Biochemist: A lone phenylalanine is the only aromatic residue at this site on an MmcQ-like protein from an unclassified Cellulomonas, amid acidic residues, arginines and leucines.

The target sequence, possibly a single domain, is MPGSAGTLSGVLDSVMGVTEDVDPAARRAHLHAVAMGLEWAELTHPFDATTAVYKVAGRMFALVGASAPYRLNVKVDPEDGAALRREFPTLLPGWHMDHRHWLTARLDDDEVPDQLLEELLVDSYRTVHANLSRRTRGLLAAGLWRPEPARVRRPREPRQPGGTTRR

The starting nanobody, numbered sequentially along its chain, is QVQLVESGGGLVQAGGTLKLSCAASGSISNILRMAWYRQAPGKQRELVASILRTGYAIYADSVKGRFTISKDNAENTLYLRMNSLKPEDTAVYYCKAVKAEYDGVEDYWGQGTQVTVSS

Modelled complex:
Amino acid sequence: MPGSAGTLSGVLDSVMGVTEDVDPAARRAHLHAVAMGLEWAELTHPFDATTAVYKVAGRMFALVGASAPYRLNVKVDPEDGAALRREFPTLLPGWHMDHRHWLTARLDDDEVPDQLLEELLVDSYRTVHANLSRRTRGLLAAGLWRPEPARVRRPREPRQPGGTTRR
Amino acid sequence: QVQLVESGGGLVQAGGTLKLSCAASGSISNILRMAWYRQAPGKQRELVASILRTGYAIYADSVKGRFTISKDNAENTLYLRMNSLKPEDTAVYYCKAVKAEYDGVEDYWGQGTQVTVSS
């Protein structure tokens, strides 16, 4: 059933076949390929030469550590995240991030399915992309988006309108 | 603009089965995820089950093994099959859709359907 984008469909099929022994480095490489297949995704290394931070329009949607235990950090719906942590107690709230909206998975964790890790990565991207402003999404689509430098004239940071409180 | 209409609630004896439906209509492109929530009198609304884009299901501990969430993408309908119902499952059940809108992410809620489980 080819219900998703062609690149994502192929990746999901290959992951579903592996359930026994976890190879964390192979998992990391596979998730890298999934992330780089997402439109406008950029790989950055803002902290050191090896920690991978995946961004869309300057906004992080995933972070993968460079050394064991190779932690994947992704943005999640807070209630899905809480339910996932109850199902998989080895999942943790986001490391150094808003712990309600971020989830951390160790890639050496043989209890967490590969399919789930891939879906969480892709859903994080979709959520972050959907929360970009109209202007930013328009610039991306036109090929005109550029990172803004950190400049002195920035007013105070506005309240985030998004994702946790639409009631 | 998304409209969500729940159906299938009712009164059932403990141990019984119900199947809830949530039909989505309107501007239904770019729905990121859908979920079932419930709210019992005097309690906060809580997640029951959520379904990821490709069908991976997430359940609250209290319903795991008894409830099954599913989605029919052709009919844009979310389902919750509830087996082995307990009086503690009595609540108004709400369908939620999270949609990528023009200027951010929006939550849409149905008006709810009552489920009452008699002991």
């Amino acid at each position: 059933m080819p219900g998703s984008a062609g690149t994502l469909s192929g990746v999901l099929d290959s992951v579903m076949g592996v359930t026994e022994d976890v190879d964390p480095a192979a998992r990391r490489a596979h998730l890298h390929a999934v992330a780089m297949g997402l439109e406008w995704a950029e790989l950055t290394h803002p902290f050191d030469a090896t920690t991978a931070v995946y961004k869309v329009a300057g906004r992080m949607f995933a972070l993968v550590g460079a050394s064991a235990p190779y932690r994947l950090n992704v943005k999640v719906d807070p209630e899905d995240g809480a339910a996932l942590r109850r199902e998989f107690p080895t999942l943790l709230p986001g490391w150094h991030m808003d712990h309600r909206h971020w989830l951390t998975a160790r890639l050496d964790d043989d209890e967490v399915p590969d399919q789930l890790l891939e879906e969480l990565l892709v859903d994080s991207y979709r959520t972050v992309h959907a929360n970009l402003s109209r202007r930013t999404r328009g610039l991306l689509a036109a090929g005109l988006w550029r990172p803004e430098p950190a400049r002195v004239r920035r007013p105070r940071e506005p309240r985030q309108p998004g994702g946790t409180t639409r009631r | 603009q998304v409209q969500l209409v729940e159906s299938g609630g009712g009164l059932v004896q403990a141990g019984g089965t119900l199947k809830l439906s949530c039909a989505a209509s309107g501007s239904i492109s770019n729905i990121l995820r859908m979920a079932w929530y419930r709210q019992a009198p005097g309690k906060q609304r809580e997640l029951v089950a959520s379904i990821l884009r490709t069908g991976y299901a997430i359940y609250a501990d209290s319903v795991k093994g008894r409830f099954t969430i599913s989605k029919d993408n052709a009919e844009n309908t979310l389902y919750l099959r509830m087996n082995s119902l307990k009086p503690e499952d009595t609540a108004v059940y709400y369908c939620k859709a999270v949609k990528a809108e023009y200027d951010g992410v929006e939550d849409y809620w149905g008006q709810g359907t009552q489920v009452t489980v008699s002991s």

Structural biologist: All structures and binding outcomes here are computational estimates, and none is measured.

Biochemist: What does changing the binder's aspartate 107 to arginine do in CDR3?

Structural biologist: Predicted affinity falls sharply. Asp107 has no stable target contact, yet the mutant cannot be placed reliably on the target. The contacts don't explain why.

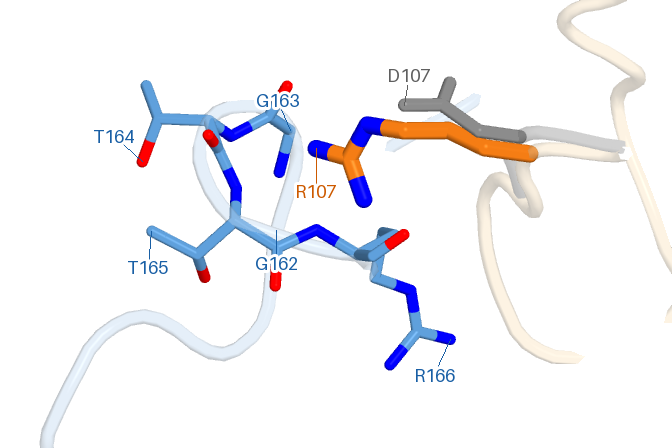
Aspartate 107 to arginine, overlaid on the earlier pose near target residues Gly162 to Arg166, with the old side chain gray, the new one orange and the target blue. The close-ups each come from a single predicted structure, whose polar contacts are dashed; the description keeps to bonds found in a majority of the models.

Biochemist: And leucine 52 to glycine, in CDR2?

Structural biologist: It is predicted to bind far worse. Leu52 rests against the target's Glu119, and without its side chain no convincing pose emerges. That spot probably needs filling.

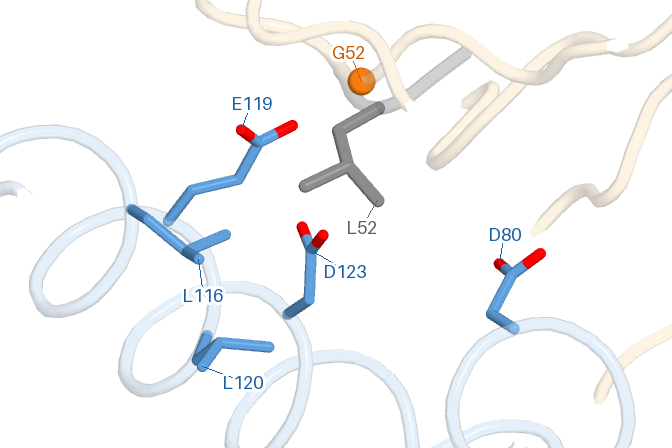
Leucine 52 to glycine, with target Leu116, Glu119, Leu120 and Asp123.

Biochemist: What about serine 50 to leucine with tyrosine 56 to isoleucine?

Structural biologist: The pair is predicted to be very harmful. In the incumbent, our best design so far, these CDR2 residues meet the target separately: Ser50 hydrogen-bonds to Asp80 and Tyr56 lies against Leu116. The mutant's pose is uncertain, and either change could be responsible.

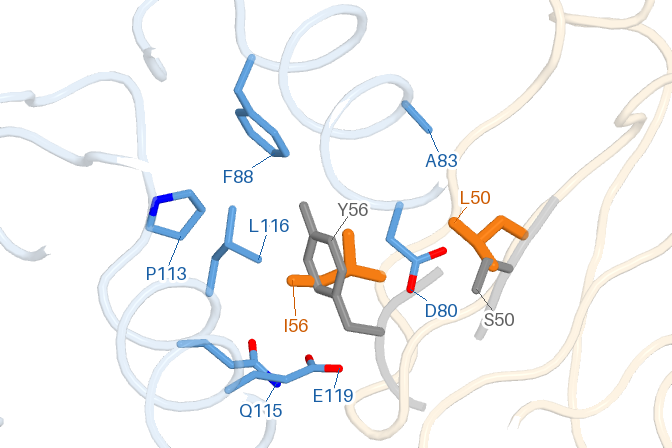
Serine 50 to leucine and tyrosine 56 to isoleucine, with target Asp80, Phe88 and Leu116.

Biochemist: Suppose we pair serine 50 to asparagine with isoleucine 58 to methionine?

Structural biologist: Predicted affinity is much lower, with no trustworthy pose. Ile58 in CDR2 normally covers the target's Asp80, Ala83 and Leu84. A bulkier residue 50 may crowd Asp80, or flexible methionine may fit poorly.

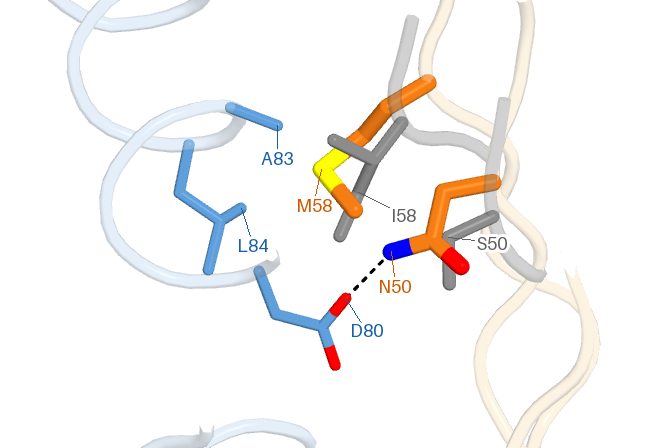
Serine 50 to asparagine and isoleucine 58 to methionine, with target Asp80, Ala83 and Leu84.

Biochemist: How does arginine 33 to tyrosine fare, in CDR1?

Structural biologist: It is predicted to weaken binding greatly. Arg33 forms a salt bridge with the target's Asp77 and a hydrogen bond with Thr127. Tyrosine lacks the positive charge, which may be why the mutant finds no dependable pose.

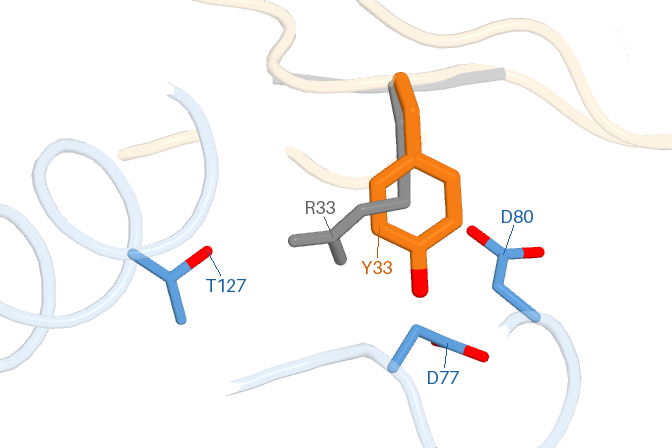
Arginine 33 to tyrosine, overlaid on the earlier pose with target Asp77, Asp80 and Thr127.

Biochemist: And glycine 104 to serine, in CDR3?

Structural biologist: Predicted affinity drops steeply. Gly104 only grazes the target's Ala130, Asn131 and Arg137, but with serine the placement becomes unreliable. The loop may need glycine's backbone freedom or small size.

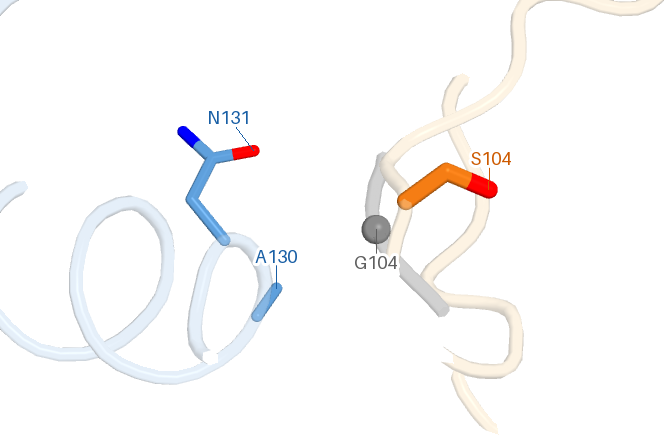
Glycine 104 to serine, with target Ala130 and Asn131.

Biochemist: What happens with asparagine 30 to aspartate, in CDR1?

Structural biologist: Predicted affinity rises greatly, and this mutant becomes the incumbent. Neither side chain holds a steady target contact. Elsewhere, the binder's Tyr56 gains packing on Gln115, while its Arg53 loses a salt bridge to Asp123. Those shifts hardly explain the gain, though longer-range electrostatics might contribute.

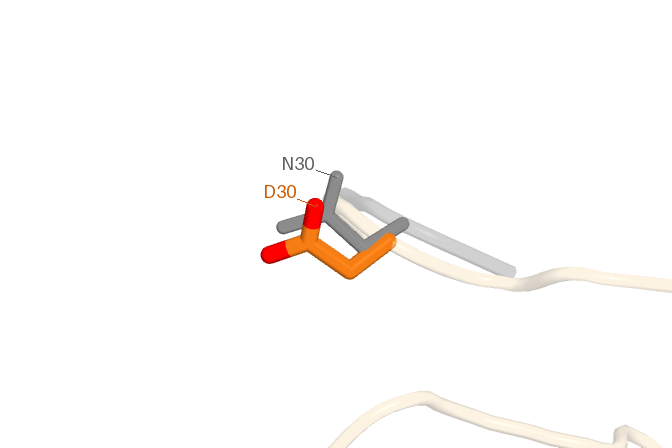
Asparagine 30 to aspartate, with no target residue near enough to draw.

Biochemist: What about tyrosine 102 to tryptophan, in CDR3?

Structural biologist: That is predicted to bind worse. Tryptophan still leans on the target's Arg134 but loses the backbone hydrogen bond to Arg137, and Tyr56 slips off Gln115. The larger ring may displace the loop.

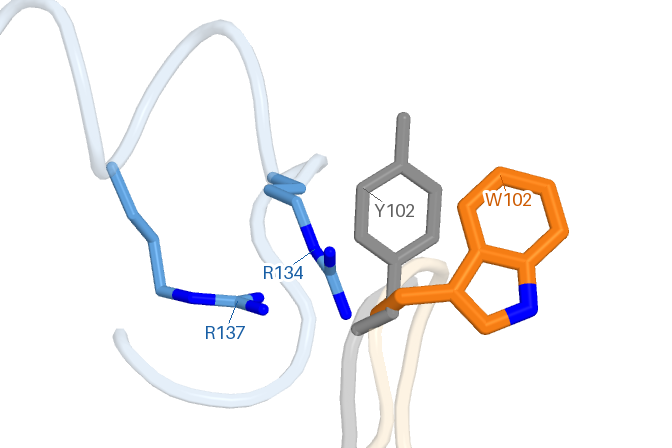
Tyrosine 102 to tryptophan, with target Arg134 and Arg137.

Biochemist: And arginine 53 to histidine, in CDR2?

Structural biologist: The change is predicted to be helpful and is carried forward. Arg53 packs against the target's Val122 and Arg126, bringing two positive charges together. Mostly neutral histidine plausibly relieves that repulsion while packing on and hydrogen-bonding to Arg126. The backbone hydrogen bond here moves from Glu119 to Asp123. The binder's Leu32 gains Ala130 and Leu52 gains Asp123, although its Asp61 loses a salt bridge to Arg86.

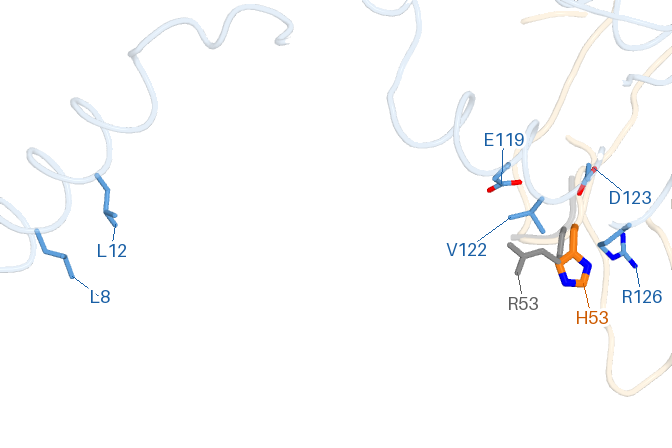
Arginine 53 to histidine, with target Glu119, Val122, Asp123 and Arg126.

Biochemist: How does isoleucine 58 to leucine compare?

Structural biologist: Predicted affinity is far lower. Leucine keeps the target's Asp80 and Leu84 and adds Ala83, and Tyr56 gains a hydrogen bond to Glu87. However, Tyr56 leaves Gln115 and Leu52 leaves Asp123. The different branching may shift how CDR2 sits.

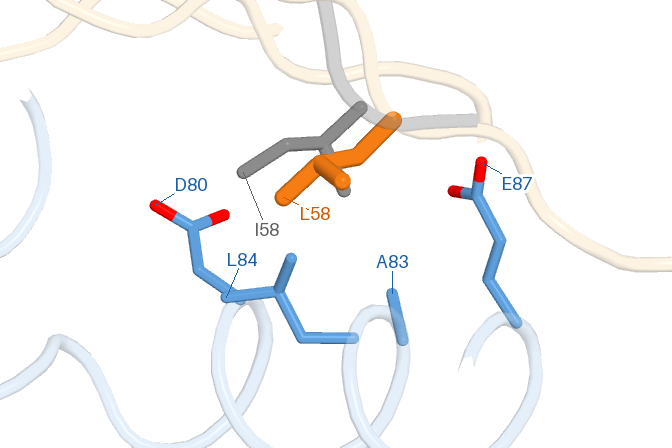
Isoleucine 58 to leucine, with target Asp80, Ala83, Leu84 and Glu87.

Biochemist: What about threonine 54 to glycine, in CDR2, with tyrosine 102 to aspartate?

Structural biologist: Together they are predicted to strengthen binding, and both join the incumbent. Asp102 keeps tyrosine's contacts with the target's Arg134 and Arg137, adding a salt bridge and a backbone-to-backbone hydrogen bond with Arg134. Thr54's hydrogen bond to Glu119 gives way to backbone bonds from Gly54 and Gly55, and Leu52 reaches Leu120. Charge pairing and a closer-fitting turn are both plausible causes, but their shares can't be separated.

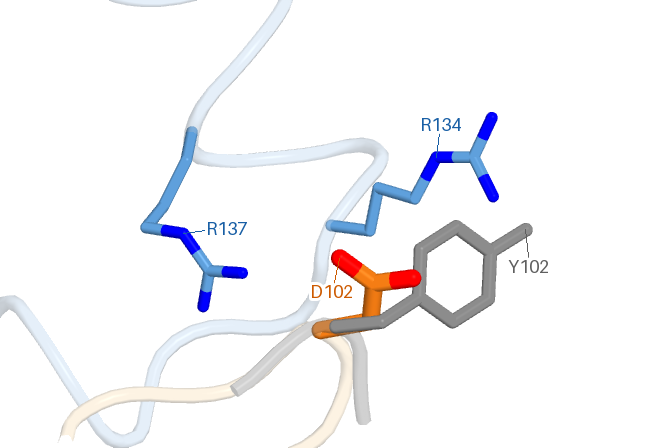
Tyrosine 102 to aspartate, one of the paired changes, with target Arg134 and Arg137.

Biochemist: And tyrosine 56 to lysine with tyrosine 59 to aspartate, both in CDR2?

Structural biologist: Predicted affinity falls. Lys56 gains a salt bridge to the target's Glu87 and keeps Leu116 and Glu119, but gives up Gln115. Residue 59 just brushes Ala83 either way. Ile31's backbone bond to Arg126, Gly54's to Glu119 and Leu52's contact with Leu120 also disappear, perhaps outweighing the new charge pair.

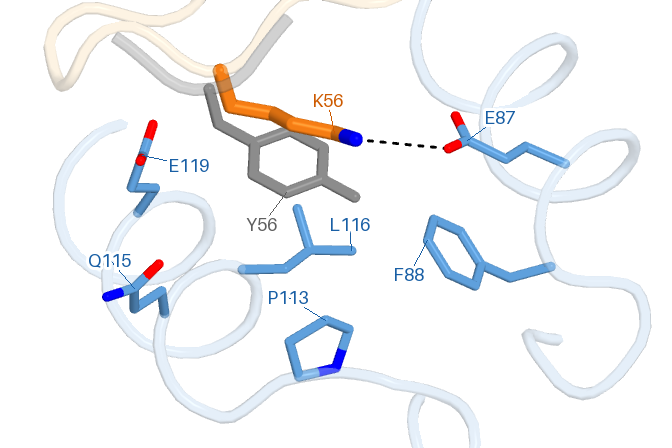
Tyrosine 56 to lysine, one of the paired changes, with target Glu87, Gln115, Leu116 and Glu119.

Biochemist: What does leucine 52 to isoleucine do?

Structural biologist: It is predicted to weaken binding. Leucine touches the target's Glu119, Leu120 and Asp123, but isoleucine reaches only Glu119. His53 and Gly54 lose their backbone bonds to the target, though Arg33 gains packing on Asp80. Taken with the glycine mutant, this suggests that both size and shape matter.

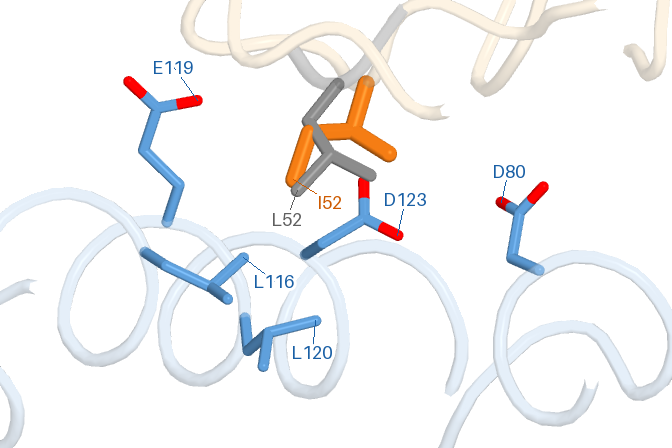
Leucine 52 to isoleucine, with target Glu119, Leu120 and Asp123.

Biochemist: And serine 50 to alanine?

Structural biologist: It is predicted to be harmless, with no gain, so serine stays. Alanine loses the hydrogen bond and scarcely meets the target's Asp80. That bond seems dispensable, so the earlier losses with leucine and asparagine more likely reflect bulk or their partner changes.

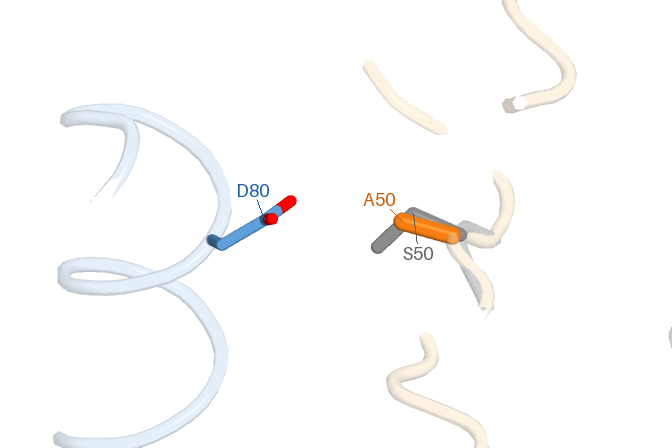
Serine 50 to alanine, with target Asp80.

Biochemist: How about aspartate 103 to tyrosine, in CDR3?

Structural biologist: Predicted affinity is essentially unchanged, and the incumbent stands. Aspartate has no lasting target contact, and tyrosine only skims Ser133. Gains elsewhere, including salt bridges from the binder's Arg33 to Asp123 and Lys96 to Asp77, apparently balance losses at its Ile31, Arg33 and Leu52.

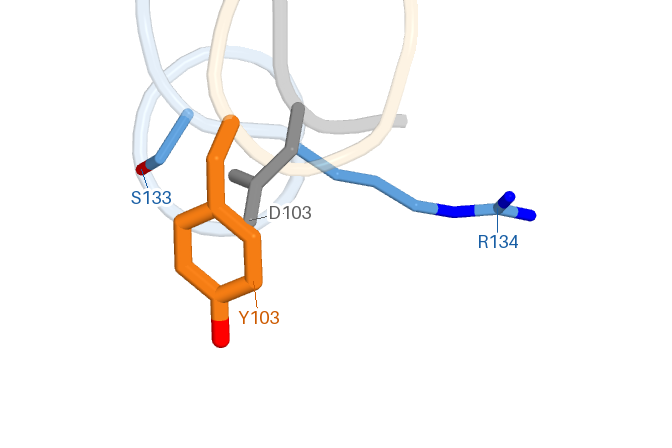
Aspartate 103 to tyrosine, with target Ser133 and Arg134.

Biochemist: What about arginine 33 to phenylalanine with alanine 100 to valine, in CDR3?

Structural biologist: This mutant is predicted to bind much worse. Arg33's salt bridges to the target's Asp77 and Asp80 give way to a ring resting on Asp123, while Val100 keeps alanine's contact with Ala130. Leu52 and Gly54 each lose a contact too. The tyrosine mutant points to the missing charge, although valine may contribute.

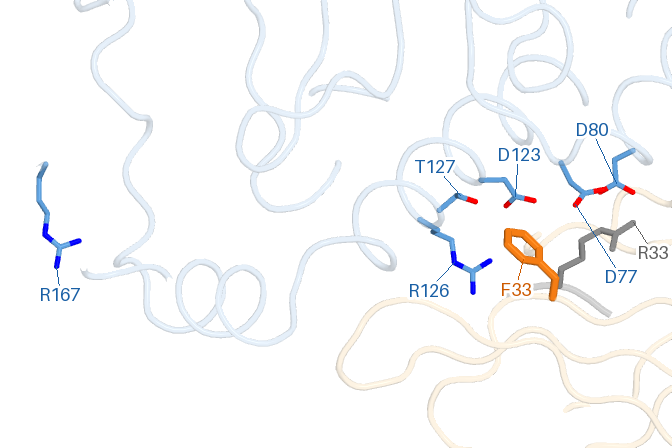
Arginine 33 to phenylalanine, one of the paired changes, with target Asp77, Asp80 and Asp123.

Biochemist: And leucine 32 to histidine with arginine 33 to proline, in CDR1?

Structural biologist: The pair is predicted to be harmful. Leu32's packing on the target's Arg126 and Ala130 vanishes along with Arg33's salt bridges, and neither replacement makes a steady contact. The binder's Lys96 picks up Asp77, but its Ile31 and Tyr37 lose hydrogen bonds. Either change could be loosening the loop's hold.

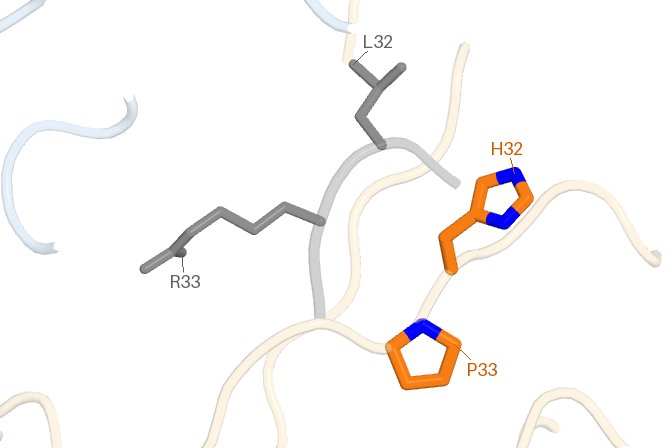
Leucine 32 to histidine and arginine 33 to proline, with the old binder overlaid on the new pose and no target residue near enough to draw.

Biochemist: Which design comes out best overall?

Structural biologist: The one carrying Asp30, His53, Gly54 and Asp102. It is predicted to bind far better than the start, with a confidently modelled interface.

Its sequence is QVQLVESGGGLVQAGGTLKLSCAASGSISDILRMAWYRQAPGKQRELVASILHGGYAIYADSVKGRFTISKDNAENTLYLRMNSLKPEDTAVYYCKAVKAEDDGVEDYWGQGTQVTVSS

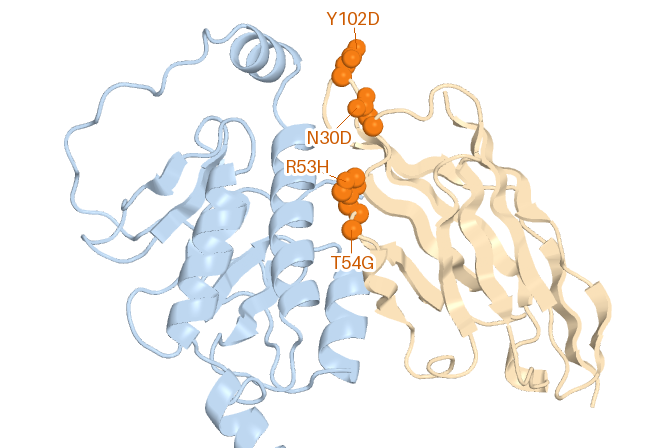
The final complex, with the target pale blue, the binder pale orange and the changed side chains as orange spheres.

Biochemist: So what does this target want from a binder?

Structural biologist: The predictions favor charges matched to each patch: Arg33 against the target's Asp77 and Asp80, and histidine rather than arginine at 53, beside its Arg126. They also favor Asp102 facing Arg134 together with Gly54 by Glu119, and Asp30 for unclear reasons.

The modelled packing relies on the binder's Leu52 and Ile58, where even isomers do worse, supported by Leu32 and Tyr56. In the framework, Tyr37 and Leu47 meet the target's Glu79, and Lys64 pairs with its Glu87.

Position 50 accepts serine or alanine, and 103 tolerates tyrosine. The predictions argue against removing the charge at 33, or putting tryptophan at 102, serine at 104 or arginine at 107.